# Side-chain swaps in a minibinder for a polyketide cyclase/dehydrase

Target, a polyketide cyclase/dehydrase from Actinomycetes: MRRTLHRSGPASAALVAERYADFARWPEWSPQIRGVETEGERLASGATGTVRGPLGVRVRFRVEQVAGADWSWVVRLGPVRLRLEHGVRALRGGGSVTRLALAGPAPYVLAYEPPARLALARLVRE

Starting minibinder: MILKHLIIAAKLRLKFFQNLAKEAKESGADDLDDILDTIEGAKDFLKFLKKEYKKEQKRKKKGGKN

Here is the predicted structure of the unmutated complex.
């Protein structure tokens, strides 16, 4: 299953890109992320690590490619993999629109869609 | 079996967002409406999983009659 979500808001594309790039900022926009354990501090192609969630939940990930403000990553949920594709574009007149494509088994894509919508809203807020 | 575990996880996740909404109300956070929308989606997903679980149980009962 593949679902693509969009959200526009007042944050500049540069601010959204910084929210993507700085792992320490991930808890600011992703409400189910308590922290990120990686060797680097910033988003990079091929980066791997672990997202810490509530109740001691740990989710392994690998960043596939980072091409400017467009990037993708794969997270592991036991035997299941979920692929996430992010991007942001500046809007004429100010603000930005962010995009997220979710790809994977239908139950997992559908489970993530509501919190993903909240994350996109937080990404584009000032 | 897998559906049963997903239902448990979906219930815990729904509770997490309900608590987040409570905190947002108490603090006057400006993302409360987005959190409430998330809760509605999580409720709908839980309802879907429960329907699928009932369908699975009916199939197991039919498949066990030989």
């Amino acid at each position: 299953m593949r679902r693509t979500l969009h959200r526009s808001g007042p944050a500049s594309a540069a601010l959204v890109a910084e929210r993507y790039a700085d792992f320490a900022r991930w808890p600011e926009w992703s409400p189910q992320i308590r922290g990120v354990e990686t060797e680097g501090e910033r988003l990079a192609s091929g980066a791997t690590g672990t997202v810490r969630g509530p109740l001691g939940v740990r989710v392994r990930f690998r960043v596939e490619q980072v091409a400017g403000a467009d990037w993708s990553w794969v997270v592991r949920l036991g035997p299941v993999r979920l692929r996430l594709e992010h991007g942001v574009r500046a809007l004429r007149g100010g603000g930005s629109v962010t995009r997220l494509a979710l790809a994977g088994p239908a139950p997992y894509v559908l489970a993530y869609e509501p919190p993903a919508r909240l994350a996109l809203a937080r990404l584009v807020r000032e | 079996m897998i559906l049963k575990h997903l239902i448990i996880a979906a219930k815990l996740r729904l509770k997490f967002f309900q608590n987040l909404a409570k905190e947002a109300k108490e603090s006057g956070a400006d993302d409360l409406d987005d959190i409430l929308d998330t809760i509605e989606g999580a409720k709908d997903f839980l309802k879907f999983l429960k329907k699928e679980y009932k369908k699975e149980q009916k199939r197991k009962k039919k498949g066990g009659k030989n």

All structures and binding outcomes here are computed predictions, not measurements.

## p.Leu20Ile

Q: The starting binder, our first incumbent, has no reliable placement on the target, so the contacts of Leu20 in its first helix are unknown. Would I regret ordering p.Leu20Ile?

A: Probably; predicted binding gets worse. The mutant cannot be placed either, so no contacts explain why. The incumbent stays.

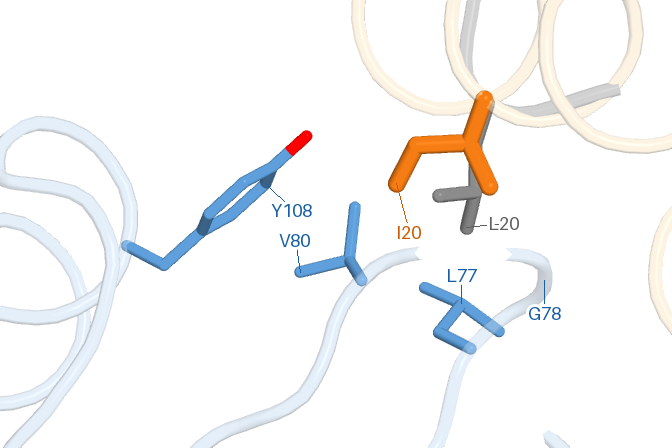
The p.Leu20Ile swap, with the old binder overlaid on the new pose, shows the old side chain in gray, the new in orange, and target Leu77, Gly78, Val80 and Tyr108 in blue. These views use one predicted model apiece and draw its polar contacts as dashes; only those that persist from model to model count as bonds in the text.

## p.Phe45Tyr

Q: Phe45, in the binder's second helix, likewise has no assignable contacts. Which ranks higher, p.Phe45Tyr or the incumbent?

A: The mutant is predicted to bind far more strongly and becomes the incumbent. Tyr45 lies against target Leu110 and Ala111 and hydrogen-bonds to the backbone of target Pro107. The added hydroxyl plausibly anchors the binder in one orientation.

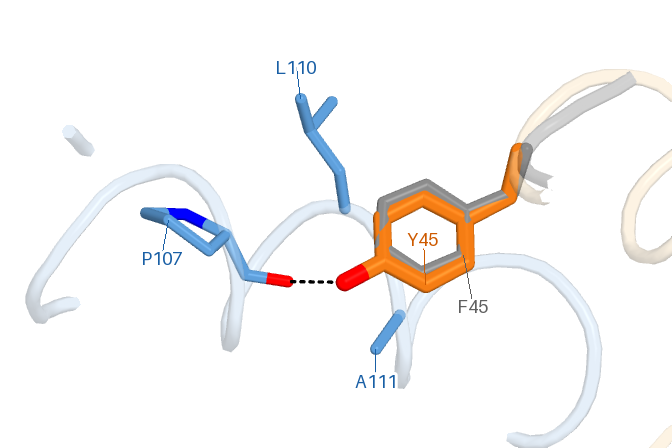
The p.Phe45Tyr swap beside target Pro107, Leu110 and Ala111.

## p.Phe17Trp/p.Ile35Tyr

Q: Binder Phe17, in the first helix, nestles among target Pro31, Gln32, Pro115 and Leu118; binder Ile35, in the second, also meets Leu118. Is p.Phe17Trp/p.Ile35Tyr deleterious?

A: Yes, predicted binding falls sharply, and the incumbent stays. No dependable docking remains. Either larger side chain might crowd the area around target Leu118.

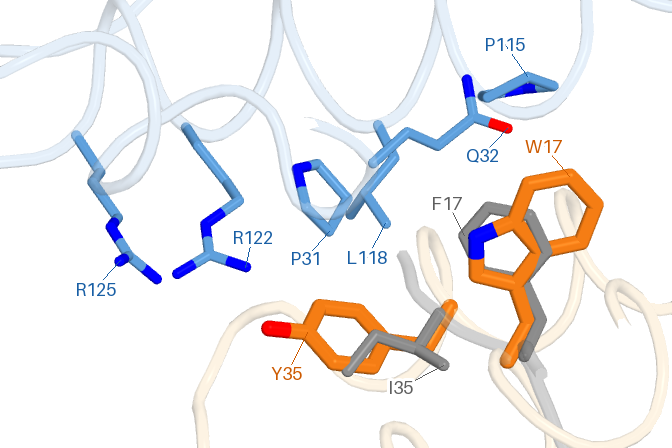
The p.Phe17Trp/p.Ile35Tyr swaps with target Pro31, Gln32, Pro115, Leu118, Arg122 and Arg125.

## p.Leu6Ile/p.Thr38Tyr

Q: Binder Leu6, in the first helix, contacts target Pro107 and Tyr108; binder Thr38, in the second, rests against target Pro114. Does p.Leu6Ile/p.Thr38Tyr damage binding?

A: It does; modelled binding suffers badly, so we keep the incumbent. The mutant's placement is uncertain. Tyrosine may be too bulky for threonine's space, though the isoleucine could also be responsible.

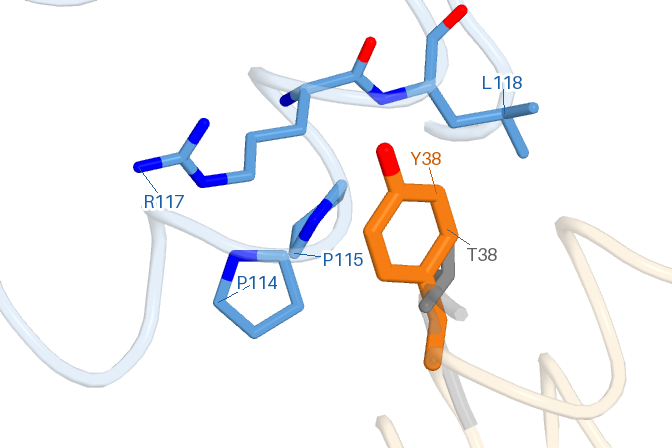
The p.Thr38Tyr swap near target Pro114, Pro115, Arg117 and Leu118.

## p.Ile35Ala

Q: I only have budget for mutants that improve binding. Does p.Ile35Ala, which shortens a binder side chain touching target Leu118, qualify?

A: It doesn't; predicted binding drops steeply, and the incumbent stays. The binder loses its defined position, probably because alanine's methyl group cannot replace isoleucine's hydrophobic contact.

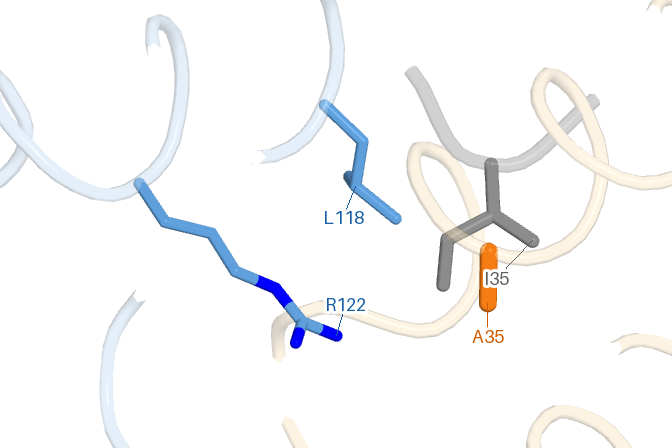
The p.Ile35Ala swap beside target Leu118 and Arg122.

## p.Phe48Ile

Q: Phe48, in the binder's second helix, only grazes target Leu110. Is p.Phe48Ile something I'd regret ordering?

A: Not really; predicted binding is about unchanged, and we keep the incumbent. Ile48 makes no lasting target contact, suggesting that the phenyl ring contributes little.

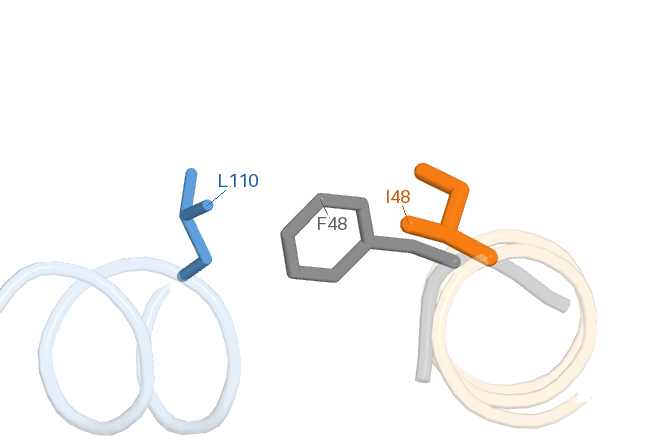
The p.Phe48Ile swap near target Leu110.

## p.Phe17Leu

Q: The ring of binder Phe17 meets target Pro31, Gln32, Pro115 and Leu118. How does p.Phe17Leu rank against the incumbent?

A: The incumbent is predicted to bind far more strongly and stays. The mutant has no trustworthy binding geometry. Hydrophobicity alone seems insufficient: leucine lacks the broad, flat face that suits proline rings.

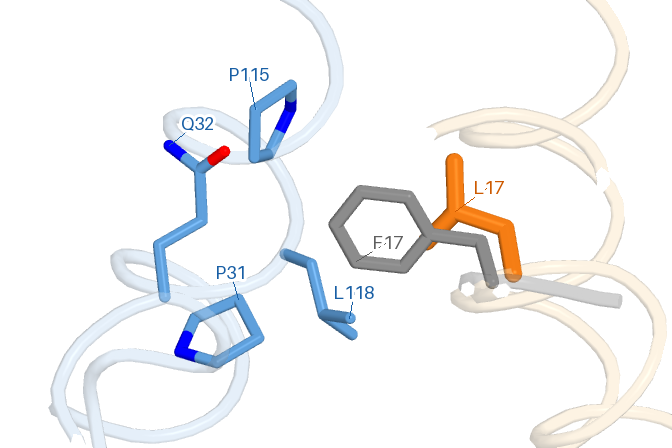
The p.Phe17Leu swap among target Pro31, Gln32, Pro115 and Leu118.

## p.Thr38Ser/p.Tyr45Phe

Q: Binder Thr38 touches target Pro114, while binder Tyr45 contacts target Leu110 and Ala111 and hydrogen-bonds to the Pro107 backbone. Is p.Thr38Ser/p.Tyr45Phe deleterious?

A: Yes, it is predicted to be severely deleterious, and the incumbent stays. Docking becomes unreliable again. Losing the tyrosine hydroxyl could suffice, given its earlier effect, so the cost of losing threonine's methyl is unknown.

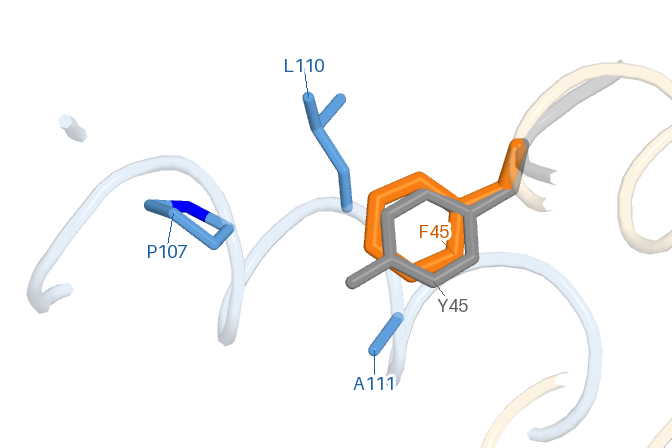
The p.Tyr45Phe swap beside target Pro107, Leu110 and Ala111.

## p.Leu20Val

Q: Binder Leu20 now brushes target Pro31, Leu118 and Arg122. Would you judge that p.Leu20Val damages binding?

A: It does; computed binding suffers greatly, and the incumbent stays. The mutant cannot be placed reliably, which such light contacts hardly explain. Valine branches next to the backbone, as does the isoleucine tried earlier, and may suit this helix poorly.

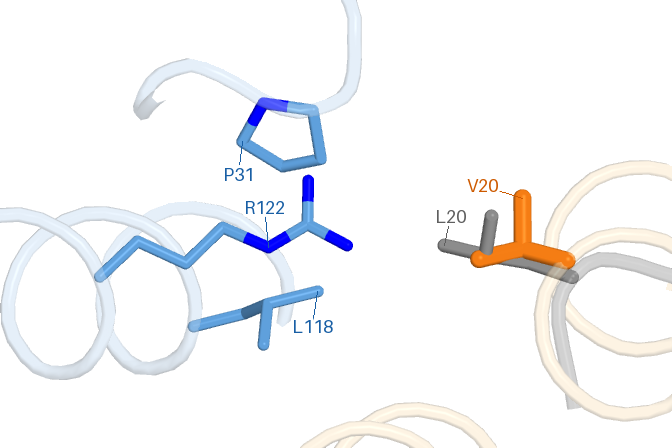
The p.Leu20Val swap near target Pro31, Leu118 and Arg122.

## p.Leu20Ile/p.Tyr45Trp

Q: Binder Leu20 skims target Pro31, Leu118 and Arg122, and binder Tyr45 engages target Pro107, Leu110 and Ala111. If I pay only for improvements, does p.Leu20Ile/p.Tyr45Trp qualify?

A: It doesn't; expected binding plunges, and we keep the incumbent. No convincing complex emerges. Tryptophan probably cannot reproduce tyrosine's hydrogen-bond geometry, and isoleucine is already suspect at position 20, so both may contribute.

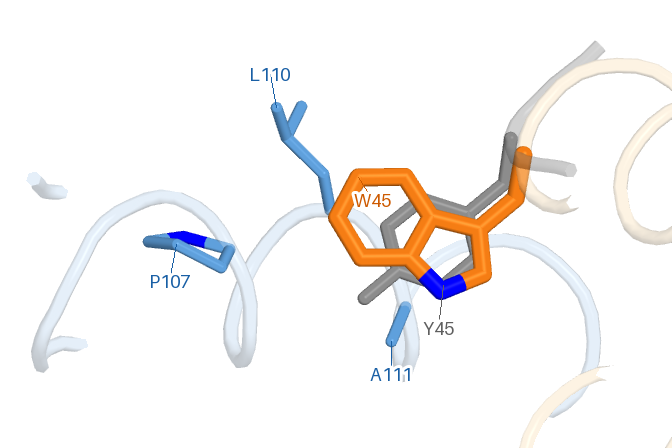
The p.Tyr45Trp swap beside target Pro107, Leu110 and Ala111.

## p.Arg13Asn

Q: Arg13, in the binder's first helix, leans against target Gln32 and Tyr112. Would ordering p.Arg13Asn be cause for regret?

A: Not really; predicted binding is much the same, and the incumbent stays. Asn13 hydrogen-bonds to target Gln32, perhaps offsetting the lost packing.

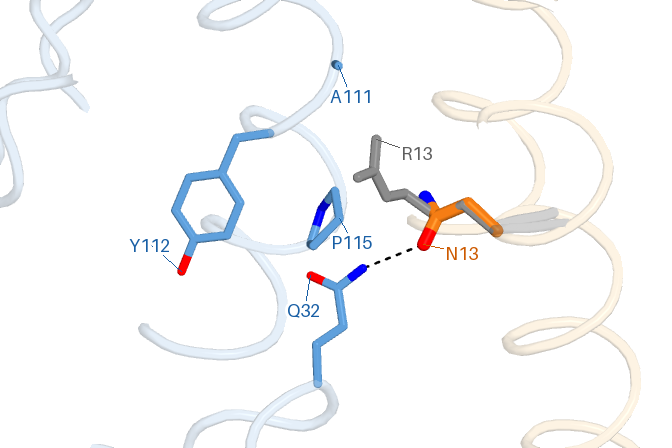
The p.Arg13Asn swap with target Gln32, Ala111, Tyr112 and Pro115.

## p.Leu20Met/p.Phe48Trp

Q: Binder Leu20 lightly touches target Pro31, Leu118 and Arg122, and binder Phe48 just reaches target Leu110. Which binds more strongly, p.Leu20Met/p.Phe48Trp or the incumbent?

A: The mutant is predicted to be stronger and becomes the incumbent. Met20 keeps the same faint contacts, while Trp48 settles against target Pro107 and Leu110. Binder Arg13 gains a hydrogen bond to the target's Ala111 backbone, and binder Phe16 loses contact with target Pro31 and Gln32. The larger ring may bury more hydrophobic surface, but neither swap is tested alone.

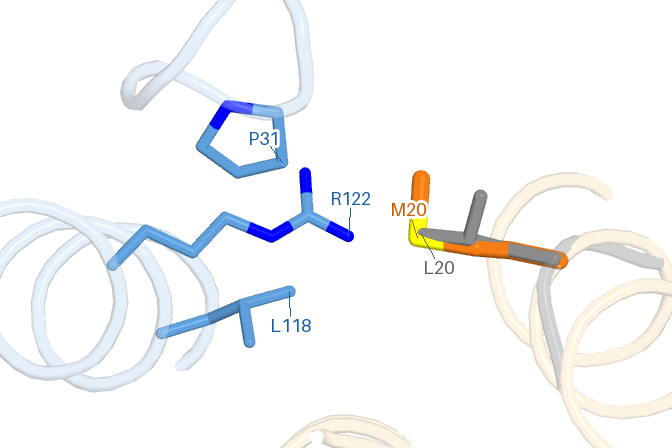
The p.Leu20Met swap near target Pro31, Leu118 and Arg122.

## p.Met1Ser/p.Ala42Val

Q: Met1, in the binder's terminal loop, has no persistent target contact; Ala42, in its second helix, scarcely reaches target Pro114. Is p.Met1Ser/p.Ala42Val deleterious?

A: No; it is predicted to be advantageous and becomes the incumbent. Val42 fits against target Pro114 and Ser1 stays unengaged, while binder Asp30 loses its salt bridge to target Arg125. Valine plausibly fills a gap, although its effect cannot be separated from serine's.

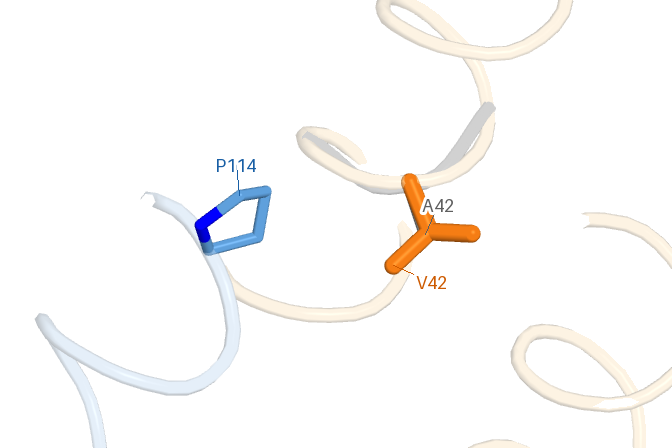
The p.Ala42Val swap beside target Pro114.

## p.Ile39Val

Q: Ile39, in the binder's second helix, has no consistent partner on the target. Does p.Ile39Val damage binding?

A: It doesn't; modelled binding is stable, and the incumbent stays. Val39 is equally unengaged. Binder Arg13 loses its hydrogen bond to the target's Ala111 backbone, apparently at little cost.

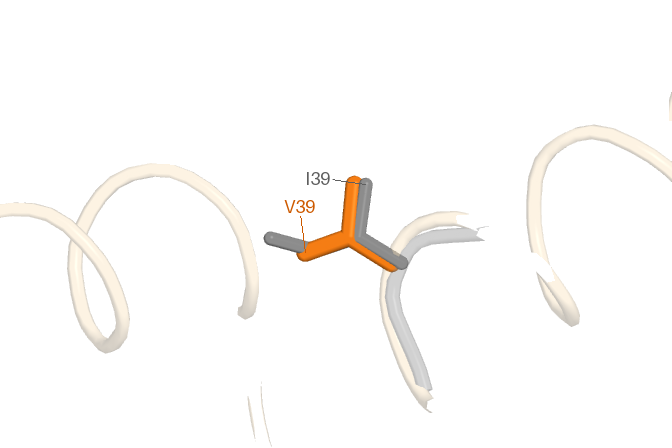
The p.Ile39Val swap, with no target residue close enough to draw.

## p.Leu6Met/p.Phe17Ala

Q: Binder Leu6 now contacts target Tyr108, and binder Phe17 still meets target Pro31, Gln32, Pro115 and Leu118. Does p.Leu6Met/p.Phe17Ala qualify for my improvements-only budget?

A: It doesn't; predicted binding goes down, and the incumbent stays. Met6 reaches target Pro107 and Tyr108, and binder Asp30 regains its salt bridge to target Arg125. However, binder Ala17 makes no stable contact, and binder Arg13 loses its packing against target Gln32. Removing the ring probably outweighs the gains.

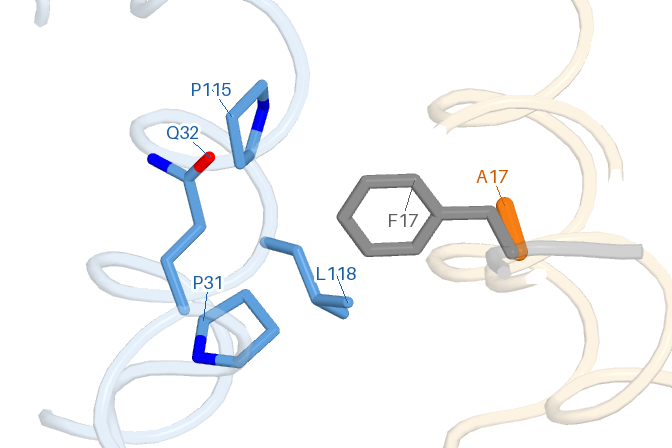
The p.Phe17Ala swap among target Pro31, Gln32, Pro115 and Leu118.

## p.Arg13Gln/p.Met20Leu

Q: Binder Arg13 lies against target Gln32, hydrogen-bonding to it and to the target's Ala111 backbone; binder Met20 grazes target Pro31, Leu118 and Arg122. Which ranks higher, p.Arg13Gln/p.Met20Leu or the incumbent?

A: Neither; their predicted binding looks equivalent, so the incumbent stays. Gln13 keeps only the backbone bond, and Leu20 makes the same glancing contacts as methionine. Both positions seem to tolerate these alternatives.

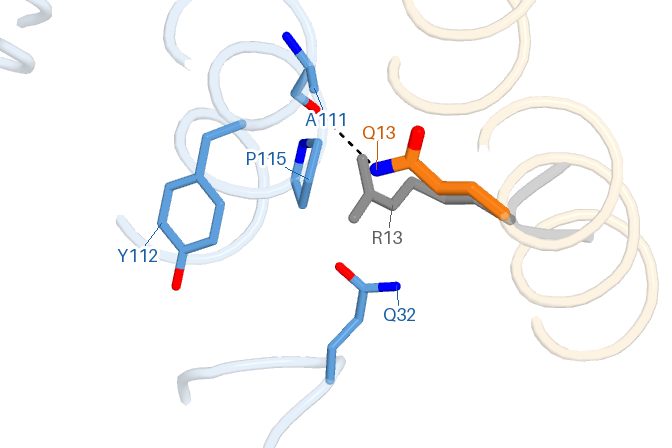
The p.Arg13Gln swap with target Gln32, Ala111, Tyr112 and Pro115.

## What this target wants from a binder

The best design overall carries p.Met1Ser/p.Leu20Met/p.Ala42Val/p.Phe45Tyr/p.Phe48Trp. Its interface is modelled with confidence, and its predicted binding far exceeds the start's.

Final sequence: SILKHLIIAAKLRLKFFQNMAKEAKESGADDLDDILDTIEGVKDYLKWLKKEYKKEQKRKKKGGKN

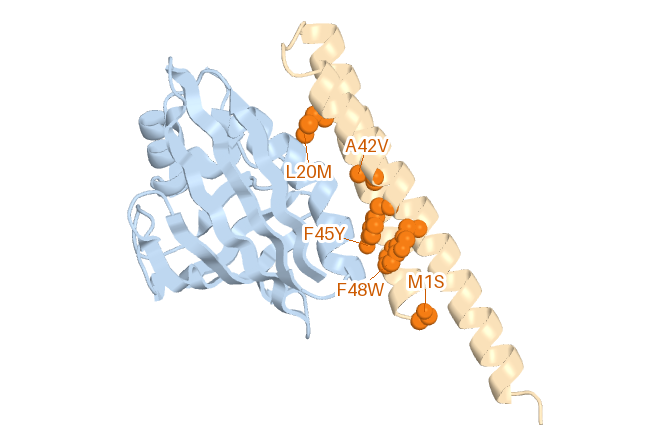
The whole final complex, with the target pale blue, the binder pale orange and side chains that differ from the start as orange spheres.

The predictions favor a close hydrophobic fit along the target's proline-rich surface. The clearest preferences on the binder are tyrosine at 45, hydrogen-bonded to the target's Pro107 backbone; phenylalanine at 17, against target Pro31, Gln32, Pro115 and Leu118; and an isoleucine-sized side chain at 35, against target Leu118.

Paired swaps give less direct support for binder Trp48 over target Pro107 and Leu110, and for compact binder Thr38 and Val42 around target Pro114. Binder position 20 favors leucine or methionine, while 13 accepts several polar side chains.

In the final model, binder Leu6 meets target Tyr108, and binder Phe16 again touches target Pro31 and Gln32, along with Pro54. Salt bridges join binder Asp31 to target Arg122 and Arg125, and binder Asp34 to target Arg7, though no swap tests them.

The predictions disfavor removing the binder's hydroxyl at 45, shrinking 17 or 35, and putting valine or isoleucine at 20. Bulkier aromatics at 17, 35, 38 and 45 also look risky, although each appears only alongside another swap.